# Mutating a nanobody against a putative pre-16S rRNA nuclease

The surface in question belongs to a putative pre-16S rRNA nuclease from a Planctomycetota bacterium. It combines strand residues, several of them aromatic, with neighboring helices and loops rich in acidic side chains. A 113-residue nanobody covers it using both CDR loops and framework.

Target sequence: MGKLLGLDHGDKRFGIALSDAGKVIATPRRVVEGVAALWDAIGALVEEEDIEAIVLGLPLNMDGSEGPRARKVIEFSRELEKRTGLQVYFWDERLSSFEAESALSEAGVHGHKRKSKVDMVAAQIILQGYLNDLNEEPPVTQG

Starting nanobody: EVQLVESGGGVVQPGGSLRLSCVASRIRRSLANIAWYRQTPGNQRDWLATIFNGDATIYADSVKGRFTVSRDNAKNTVYLQMNSLRPEDTALYYCRDDFYTYWGQGTLVTVSS

The two are predicted to dock like this:
């Protein structure tokens, strides 16, 4: 019974989150800079944390079309599967980026100095969205 | 309990077309993201395409322009329209959603002269 790894793919920085073994709660783990460092971090996590599958955020255009960034992430997903041997699931980022920005604004973190925190929270929100859907429970409504 | 059942496979000549169906039985909720895969003996399942809730679609390069995914929510069905089929498209085809851990039996597509 393994954990899931949530991944927010950027050009230079990558946010990582992990689930618990019961696949209920996503927790932010780290931000990694550079693709070489990302492969090292994923390799270590796969060994150390018993990772079963990867949830990869997909940055579609707002109209739902595939832009250059989504195309890069799709290509990256093929390499990710080859290197890890793990199933990769796509998750639509259009909802998750807004939530991460809102959470950081509420905490008073603004501007470029919050980019690392935004990346890590975005990965958490991507993975949590997937976990909520996996468990077939309605989203918790905070009235 | 939710089960996804693939159908529509068959034998077709190169250049031909087929439409596969992915039908949910006993579903108590709308279909979420649905992905199509295919597999040949001795190989990993290859991802082909995904349709997201809200009908955005993405495709693997190997099928882009030839395959189209669509959804009919009233019938709880996702389709894979396969055009310009080639012998290398011969495989067992599967659909899967985000919250299933099981593969179905799949539907066999054979492309041969």
């Amino acid at each position: 019974m393994g954990k899931l790894l949530g991944l927010d793919h950027g050009d230079k920085r990558f946010g990582i989150a992990l689930s618990d073994a019961g696949k209920v709660i996503a927790t932010p783990r780290r931000v990694v800079e550079g693709v070489a460092a990302l492969w090292d971090a994923i390799g270590a996590l796969v060994e150390e944390e018993d990772i079963e599958a990867i949830v990869l955020g997909l940055p579609l255009n707002m109209d739902g079309s595939e832009g250059p960034r989504a195309r890069k992430v799709i290509e990256f997903s093929r390499e990710l599967e080859k290197r890890t041997g793990l199933q990769v699931y796509f998750w639509d980022e259009r909802l998750s980026s807004f939530e991460a920005e809102s959470a950081l604004s509420e905490a008073g973190v603004h501007g470029h100095k919050r980019k690392s925190k935004v990346d890590m929270v975005a990965a958490q929100i991507i993975l949590q969205g997937y976990l909520n859907d996996l468990n077939e429970e309605p989203p918790v409504t905070q009235g | 309990e939710v089960q996804l059942v693939e159908s529509g496979g068959g034998v077709v000549q190169p250049g031909g077309s087929l439409r596969l169906s992915c039908v949910a039985s006993r579903i108590r909720r709308s279909l979420a993201n649905i992905a199509w895969y295919r597999q040949t003996p001795g190989n990993q399942r290859d991802w082909l395409a995904t349709i997201f809730n809200g009908d955005a679609t993405i495709y693997a390069d190997s099928v882009k322009g030839r395959f189209t995914v669509s959804r009919d929510n009233a019938k709880n069905t996702v389709y894979l329209q396969m055009n310009s089929l080639r012998p290398e498209d011969t495989a067992l085809y599967y659909c899967r959603d985000d919250f299933y851990t099981y593969w179905g039996q799949g539907t066999l597509v054979t492309v041969s002269s």

Nothing here is measured: all structures and outcomes come from structure prediction. Residues are numbered sequentially along each chain, without an antibody scheme. Each step mutates the baseline, the best design so far, and is compared with it.

## Step 1: D98I

Q: What happens when the binder's CDR3 aspartate becomes isoleucine?

A: D98I is predicted to destabilize the complex. Asp98 lies against target Tyr130 and hydrogen-bonds to it through its own backbone. Isoleucine could in principle keep that bond, yet the variant has no reliable placement, so the side chain seems to matter too.

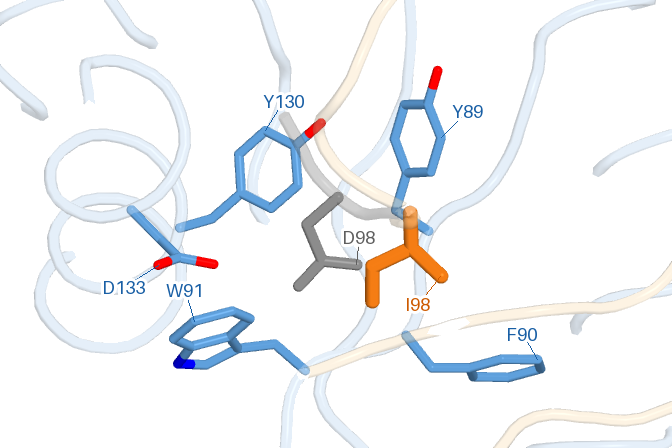
D98I near target Tyr89 and Tyr130, with the old side chain gray, the new one orange and target residues blue. Only one of the repeated predictions is pictured each time, with dashes for its possible hydrogen bonds; the text counts only contacts that most of the models share.

## Step 2: I58M

Q: How does methionine compare with isoleucine in CDR2?

A: I58M is a poorer predicted binder. Binder Ile58 rests on a hydrophobic patch formed by target Leu58, Ile74 and Phe90. Methionine is also hydrophobic, but longer and more flexible, which may explain why no trustworthy pose emerges.

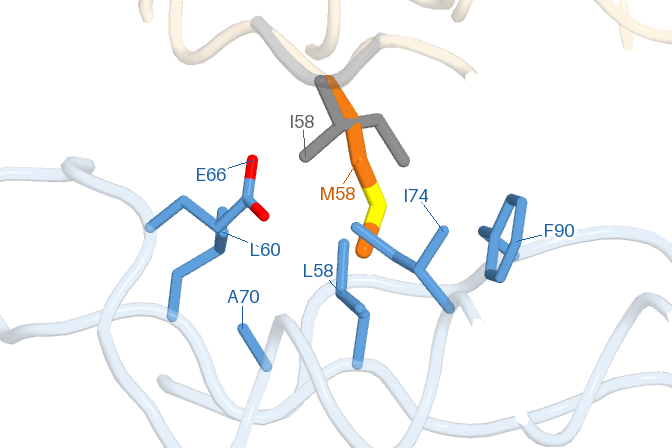
I58M beside target Leu58, Ile74 and Phe90.

## Step 3: N33Q

Q: What does lengthening a CDR1 amide do?

A: N33Q is predicted to stabilize the complex and becomes the baseline. Asn33 only grazes target Phe90 and Trp91, whereas Gln33 hydrogen-bonds to the Phe90 backbone, probably thanks to its extra reach.

Binder Tyr37 also switches its hydrogen bond from target Gln87 to Glu81. Binder Arg96 settles against target Tyr89 and bonds to the Val88 backbone, while binder Arg29 loses its salt bridge to target Asp133.

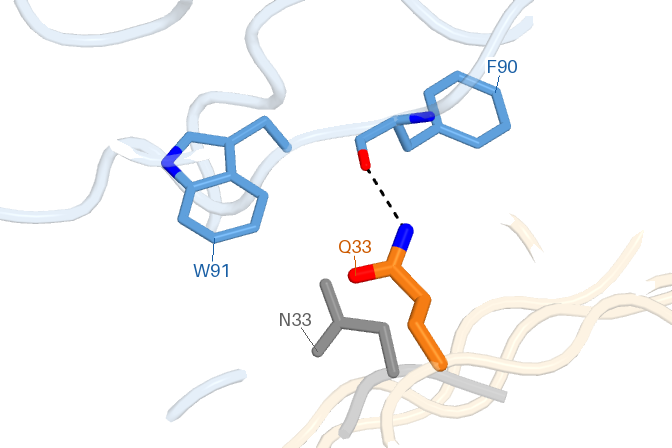
N33Q with target Phe90 and Trp91.

## Step 4: G54S+I58V

Q: How do serine and valine fare together in CDR2?

A: G54S+I58V is predicted to bind better, and both mutations carry forward. Gly54 has no consistent partner, but Ser54 supplies a hydroxyl and hydrogen-bonds to target Arg94. The smaller Val58 keeps target Leu58 and Ile74, trading Phe90 for Glu66. Neither mutation is tested alone, so the credit cannot be divided.

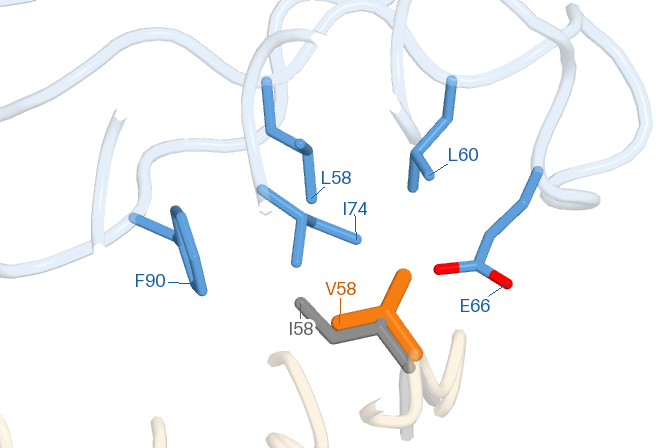
I58V among target Leu58, Glu66, Ile74 and Phe90.

## Step 5: F99R

Q: What if arginine replaces the CDR3 phenylalanine?

A: F99R is predicted to be very harmful. Phe99 nestles among target Trp91, Tyr130, Asp133 and Leu134. Arginine keeps Asp133 and Leu134 but loses the aromatic partners, suggesting that a ring suits this site better than a charge. The hydrogen bonds from binder Tyr37 to target Glu81 and binder Arg96 to target Val88 also disappear.

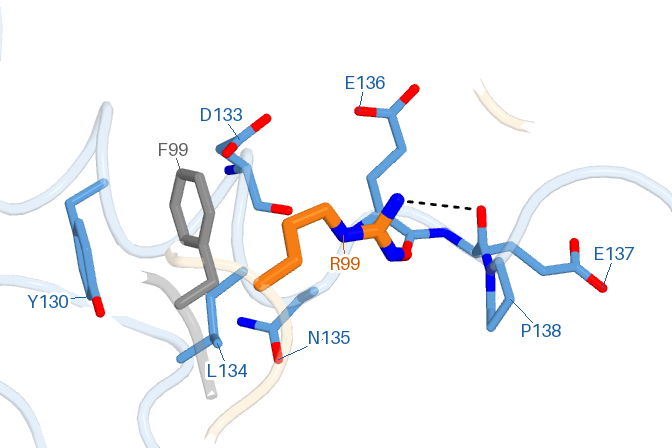
F99R near target Tyr130, Asp133 and Leu134.

## Step 6: Y100H

Q: And histidine for the neighboring CDR3 tyrosine?

A: Y100H is expected to hurt. Neither residue touches the target consistently, so direct contacts do not explain this. Binder Arg96 picks up target Gln87, but the bonds to target Glu81 and Val88 are lost again.

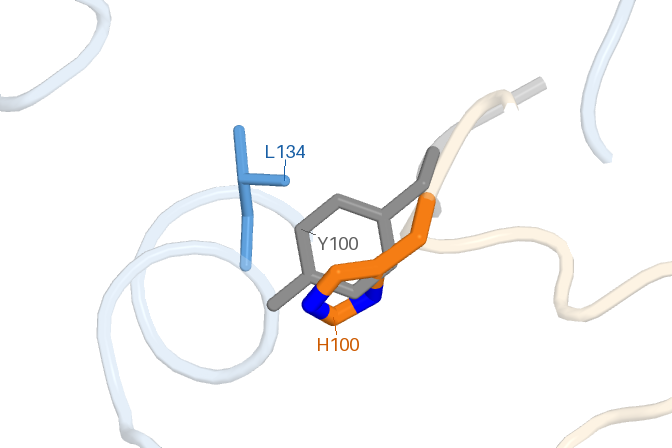
Y100H near target Leu134.

## Step 7: S30R

Q: What comes of placing arginine at this CDR1 position?

A: S30R is predicted to bind much worse. Neither serine nor arginine has a lasting target partner, so the effect looks indirect. Binder Tyr37 and Arg96 exchange their bonds to target Glu81 and Val88 for Gln87 and Tyr89, and binder Val58 leaves target Glu66.

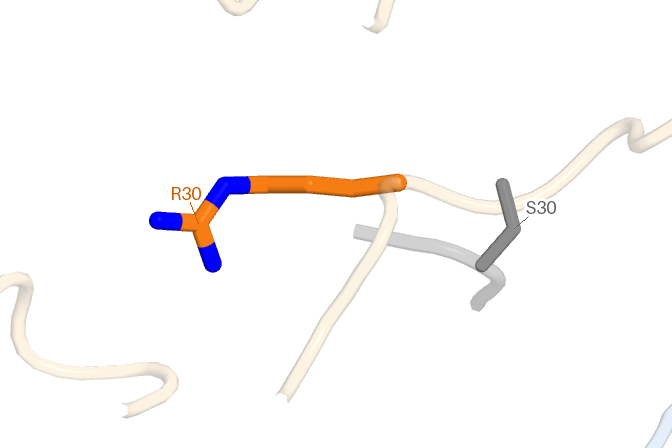
S30R, with no target residue close enough to be drawn.

## Step 8: T101G

Q: What does removing a CDR3 threonine side chain do?

A: T101G is predicted to be harmless, with no clear gain, so the baseline stays. Thr101 hydrogen-bonds to target Tyr89, while glycine only brushes Gln87 and Tyr89. New hydrogen bonds may compensate, from the binder's Phe99 backbone to target Tyr130 and from binder Trp103 to target Gln87.

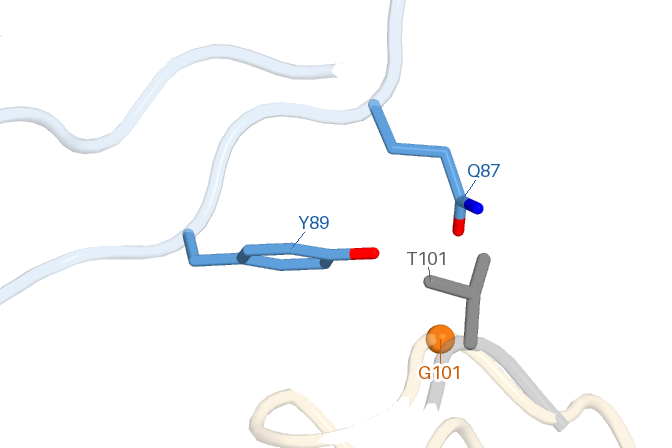
T101G beside target Gln87 and Tyr89.

## Step 9: F52L+F99R

Q: How does leucine in CDR2 combine with arginine in CDR3?

A: F52L+F99R is a poorer predicted binder. Phe52 spans target Leu58, Leu60, Phe90, Trp91 and Asp92, of which leucine retains only Phe90. Arg99 again misses target Trp91 and Tyr130, and the Glu81 and Val88 bonds go. Gains include binder Asn53 bonding to target Asp133 and binder Trp47 meeting target Arg78. Since F99R alone has a larger predicted cost, it is the likelier culprit.

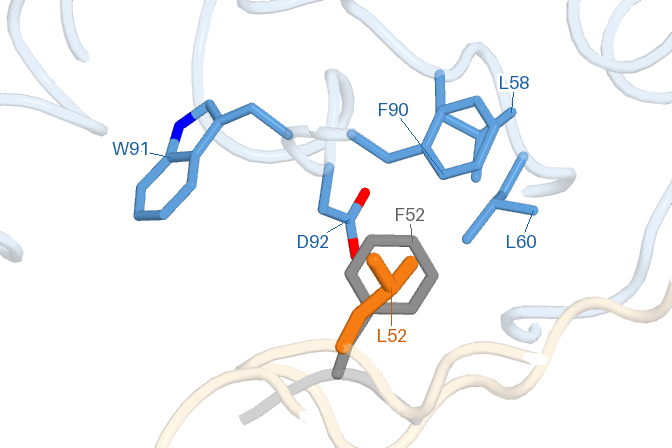
F52L near target Leu58, Phe90 and Asp92.

## Step 10: D98T

Q: How does threonine do in place of the CDR3 aspartate?

A: D98T is predicted to destabilize the complex severely. Asp98 lies on target Tyr89 and keeps its backbone bond to Tyr130, while the variant cannot be placed with confidence. Threonine and isoleucine are both uncharged and beta-branched, and either trait might disturb the loop.

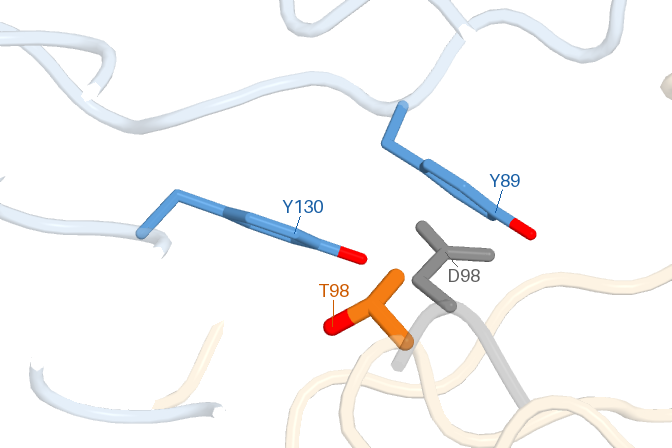
D98T with target Tyr89 and Tyr130.

## Step 11: R26L

Q: What if a CDR1 arginine becomes leucine?

A: R26L is expected to hurt. Arg26 leans on and hydrogen-bonds to Gln142 in the target's tail. Leucine's side chain cannot hydrogen-bond and finds no regular partner. Binder Tyr37 also reverts from target Glu81 to Gln87, and binder Arg96 releases target Val88.

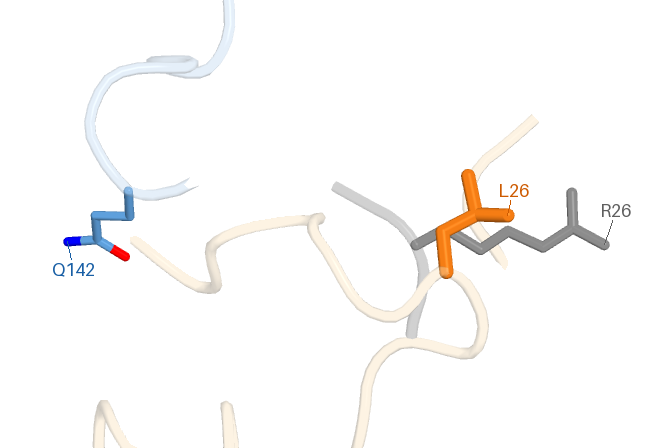
R26L next to target Gln142.

## Step 12: V58F

Q: What happens with an aromatic ring at this CDR2 position?

A: V58F is a far poorer predicted binder. Val58 fits against target Leu58, Glu66 and Ile74, but phenylalanine leaves the pose unresolved. As with methionine, the side chain may be too large for the space.

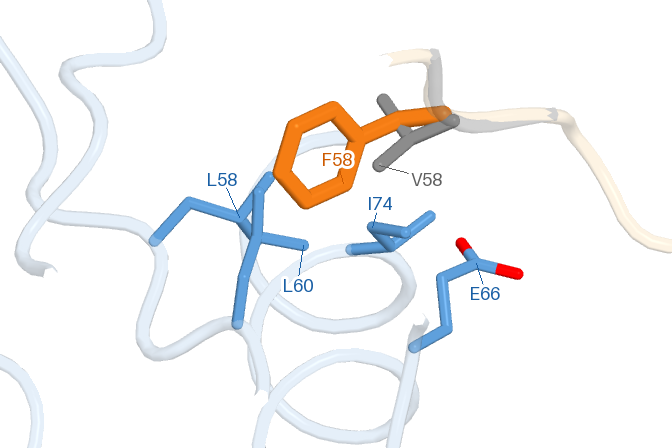
V58F among target Leu58, Glu66 and Ile74.

## Step 13: F52K

Q: How does lysine compare with the CDR2 phenylalanine?

A: F52K is predicted to be very harmful. Phe52 covers a mostly hydrophobic surface, including target Leu58, Leu60 and Phe90, and the lysine variant finds no convincing pose. Burying a charge there is probably costly, even with target Asp92 nearby.

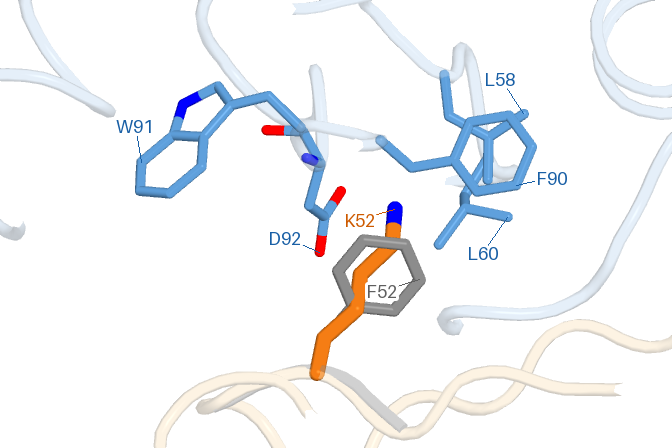
F52K near target Leu58, Leu60, Phe90 and Asp92.

## Step 14: F52L

Q: What does leucine do here on its own?

A: F52L is predicted to bind better and joins the baseline. Its own contacts shrink to target Phe90, but binder Asn53 now hydrogen-bonds to target Asp133, and binder Ser54 to target Asp92. A smaller hydrophobic residue may let these polar neighbors approach. In step 9, F99R apparently masked the benefit.

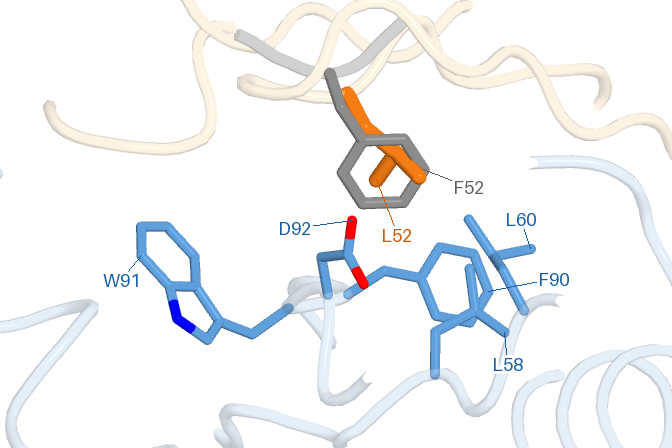
F52L with target Phe90, Trp91 and Asp92.

## Step 15: R28S+V58Q

Q: What about serine in CDR1 together with glutamine in CDR2?

A: R28S+V58Q is predicted to bind much worse. Arg28 has no stable target contact, whereas Val58 now touches target Leu58, Glu66, Ile74 and Phe90. No dependable pose remains. A longer, polar residue on that patch is a plausible cause, though R28S cannot be ruled out.

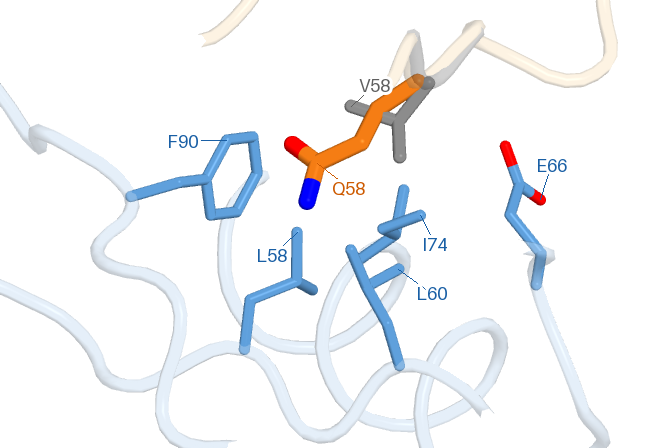
V58Q beside target Leu58, Ile74 and Phe90.

## Step 16: N53D

Q: What follows when a CDR2 amide becomes an acid?

A: N53D is expected to hurt badly. Asn53 hydrogen-bonds to target Asp133, and with aspartate the binder's placement becomes uncertain. The swap removes a hydrogen-bond donor and would bring negative charges together, a likely source of repulsion.

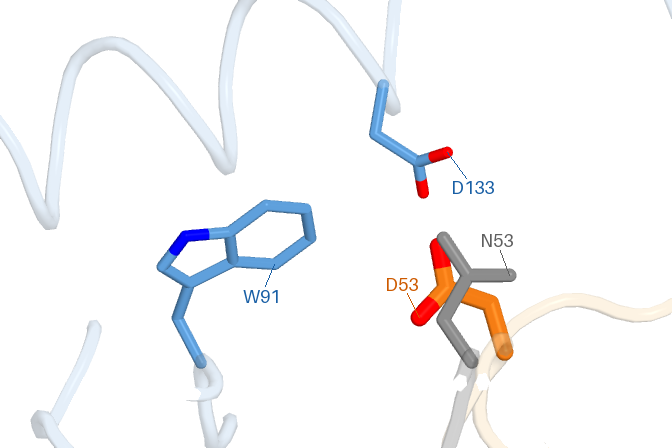
N53D near target Trp91 and Asp133.

## Step 17: Q33W

Q: How does tryptophan fare in place of the CDR1 glutamine?

A: Q33W is predicted to destabilize the complex greatly. Gln33 bonds to the target's Phe90 backbone, while tryptophan yields no credible pose. Its rigid bulk probably cannot reproduce that bond, despite the aromatic surroundings.

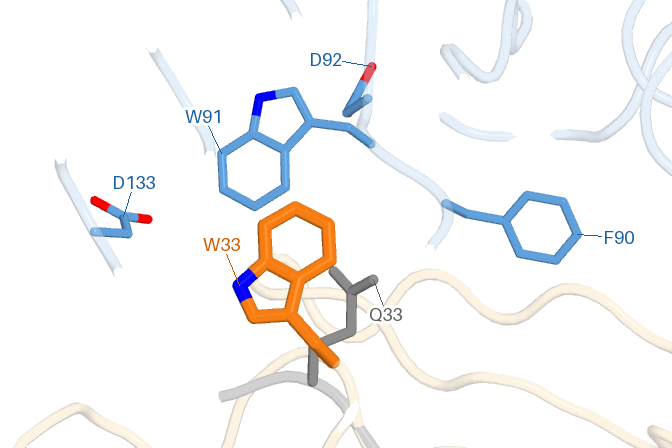
Q33W with target Phe90 and Trp91.

## Step 18: T101G

Q: What does this CDR3 glycine do with F52L in place?

A: This time T101G is predicted to be helpful, and it is kept. As before, the bond from binder Thr101 to target Tyr89 goes, and the binder's Phe99 backbone bonds to target Tyr130. Now binder Arg96 also forms a salt bridge with target Glu81. Glycine may let CDR3 adjust, with a payoff that seems to depend on Leu52.

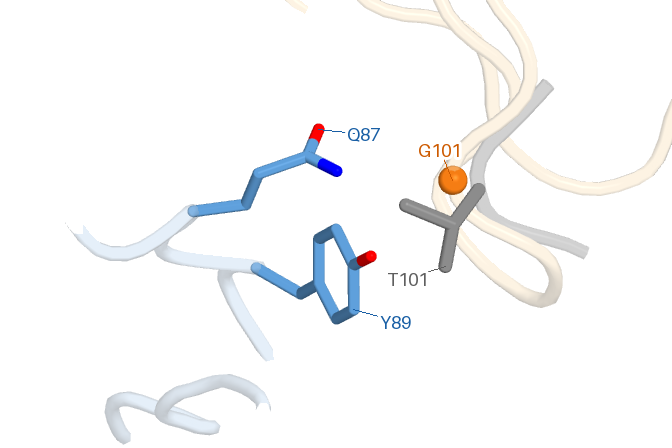
T101G near target Gln87 and Tyr89.

## The resulting design

The best design is N33Q+F52L+G54S+I58V+T101G. It is a far better predicted binder than the start, with a confidently modelled interface.

Final nanobody: EVQLVESGGGVVQPGGSLRLSCVASRIRRSLAQIAWYRQTPGNQRDWLATILNSDATVYADSVKGRFTVSRDNAKNTVYLQMNSLRPEDTALYYCRDDFYGYWGQGTLVTVSS

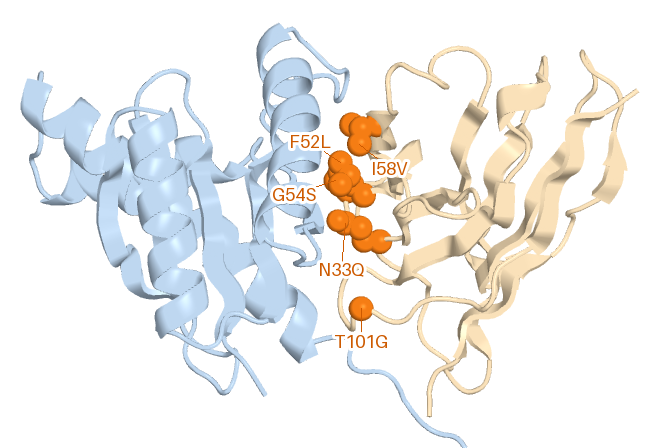
The whole final complex, with the target pale blue, the binder pale orange and side chains that differ from the start as orange spheres.

## What this target wants

The predictions favor compact hydrophobic residues over target Leu58, Ile74 and Phe90: leucine at binder position 52 and valine at 58, alongside framework Trp47. They also favor an aromatic ring at binder 99, against target Trp91, Tyr130 and Leu134, with Asp98 retained beside it.

Polar contacts surround this core. Binder Gln33 reaches the target's Phe90 backbone, binder Asn53 meets target Asp133, and binder Ser54 meets target Asp92 and Arg94. Binder Tyr37 and Arg96 engage target Glu81, and binder Lys64 pairs with target Glu66. Glycine at binder 101 is favored once Leu52 is present.

On the binder, the predictions argue against long or bulky residues at 58, tryptophan at 33, positive charge at 52 or 99, an acid at 53 and beta-branching at 98. They also favor leaving Arg26, Ser30 and Tyr100 alone, since even peripheral changes can unsettle the modelled bonds to target Glu81 and Val88.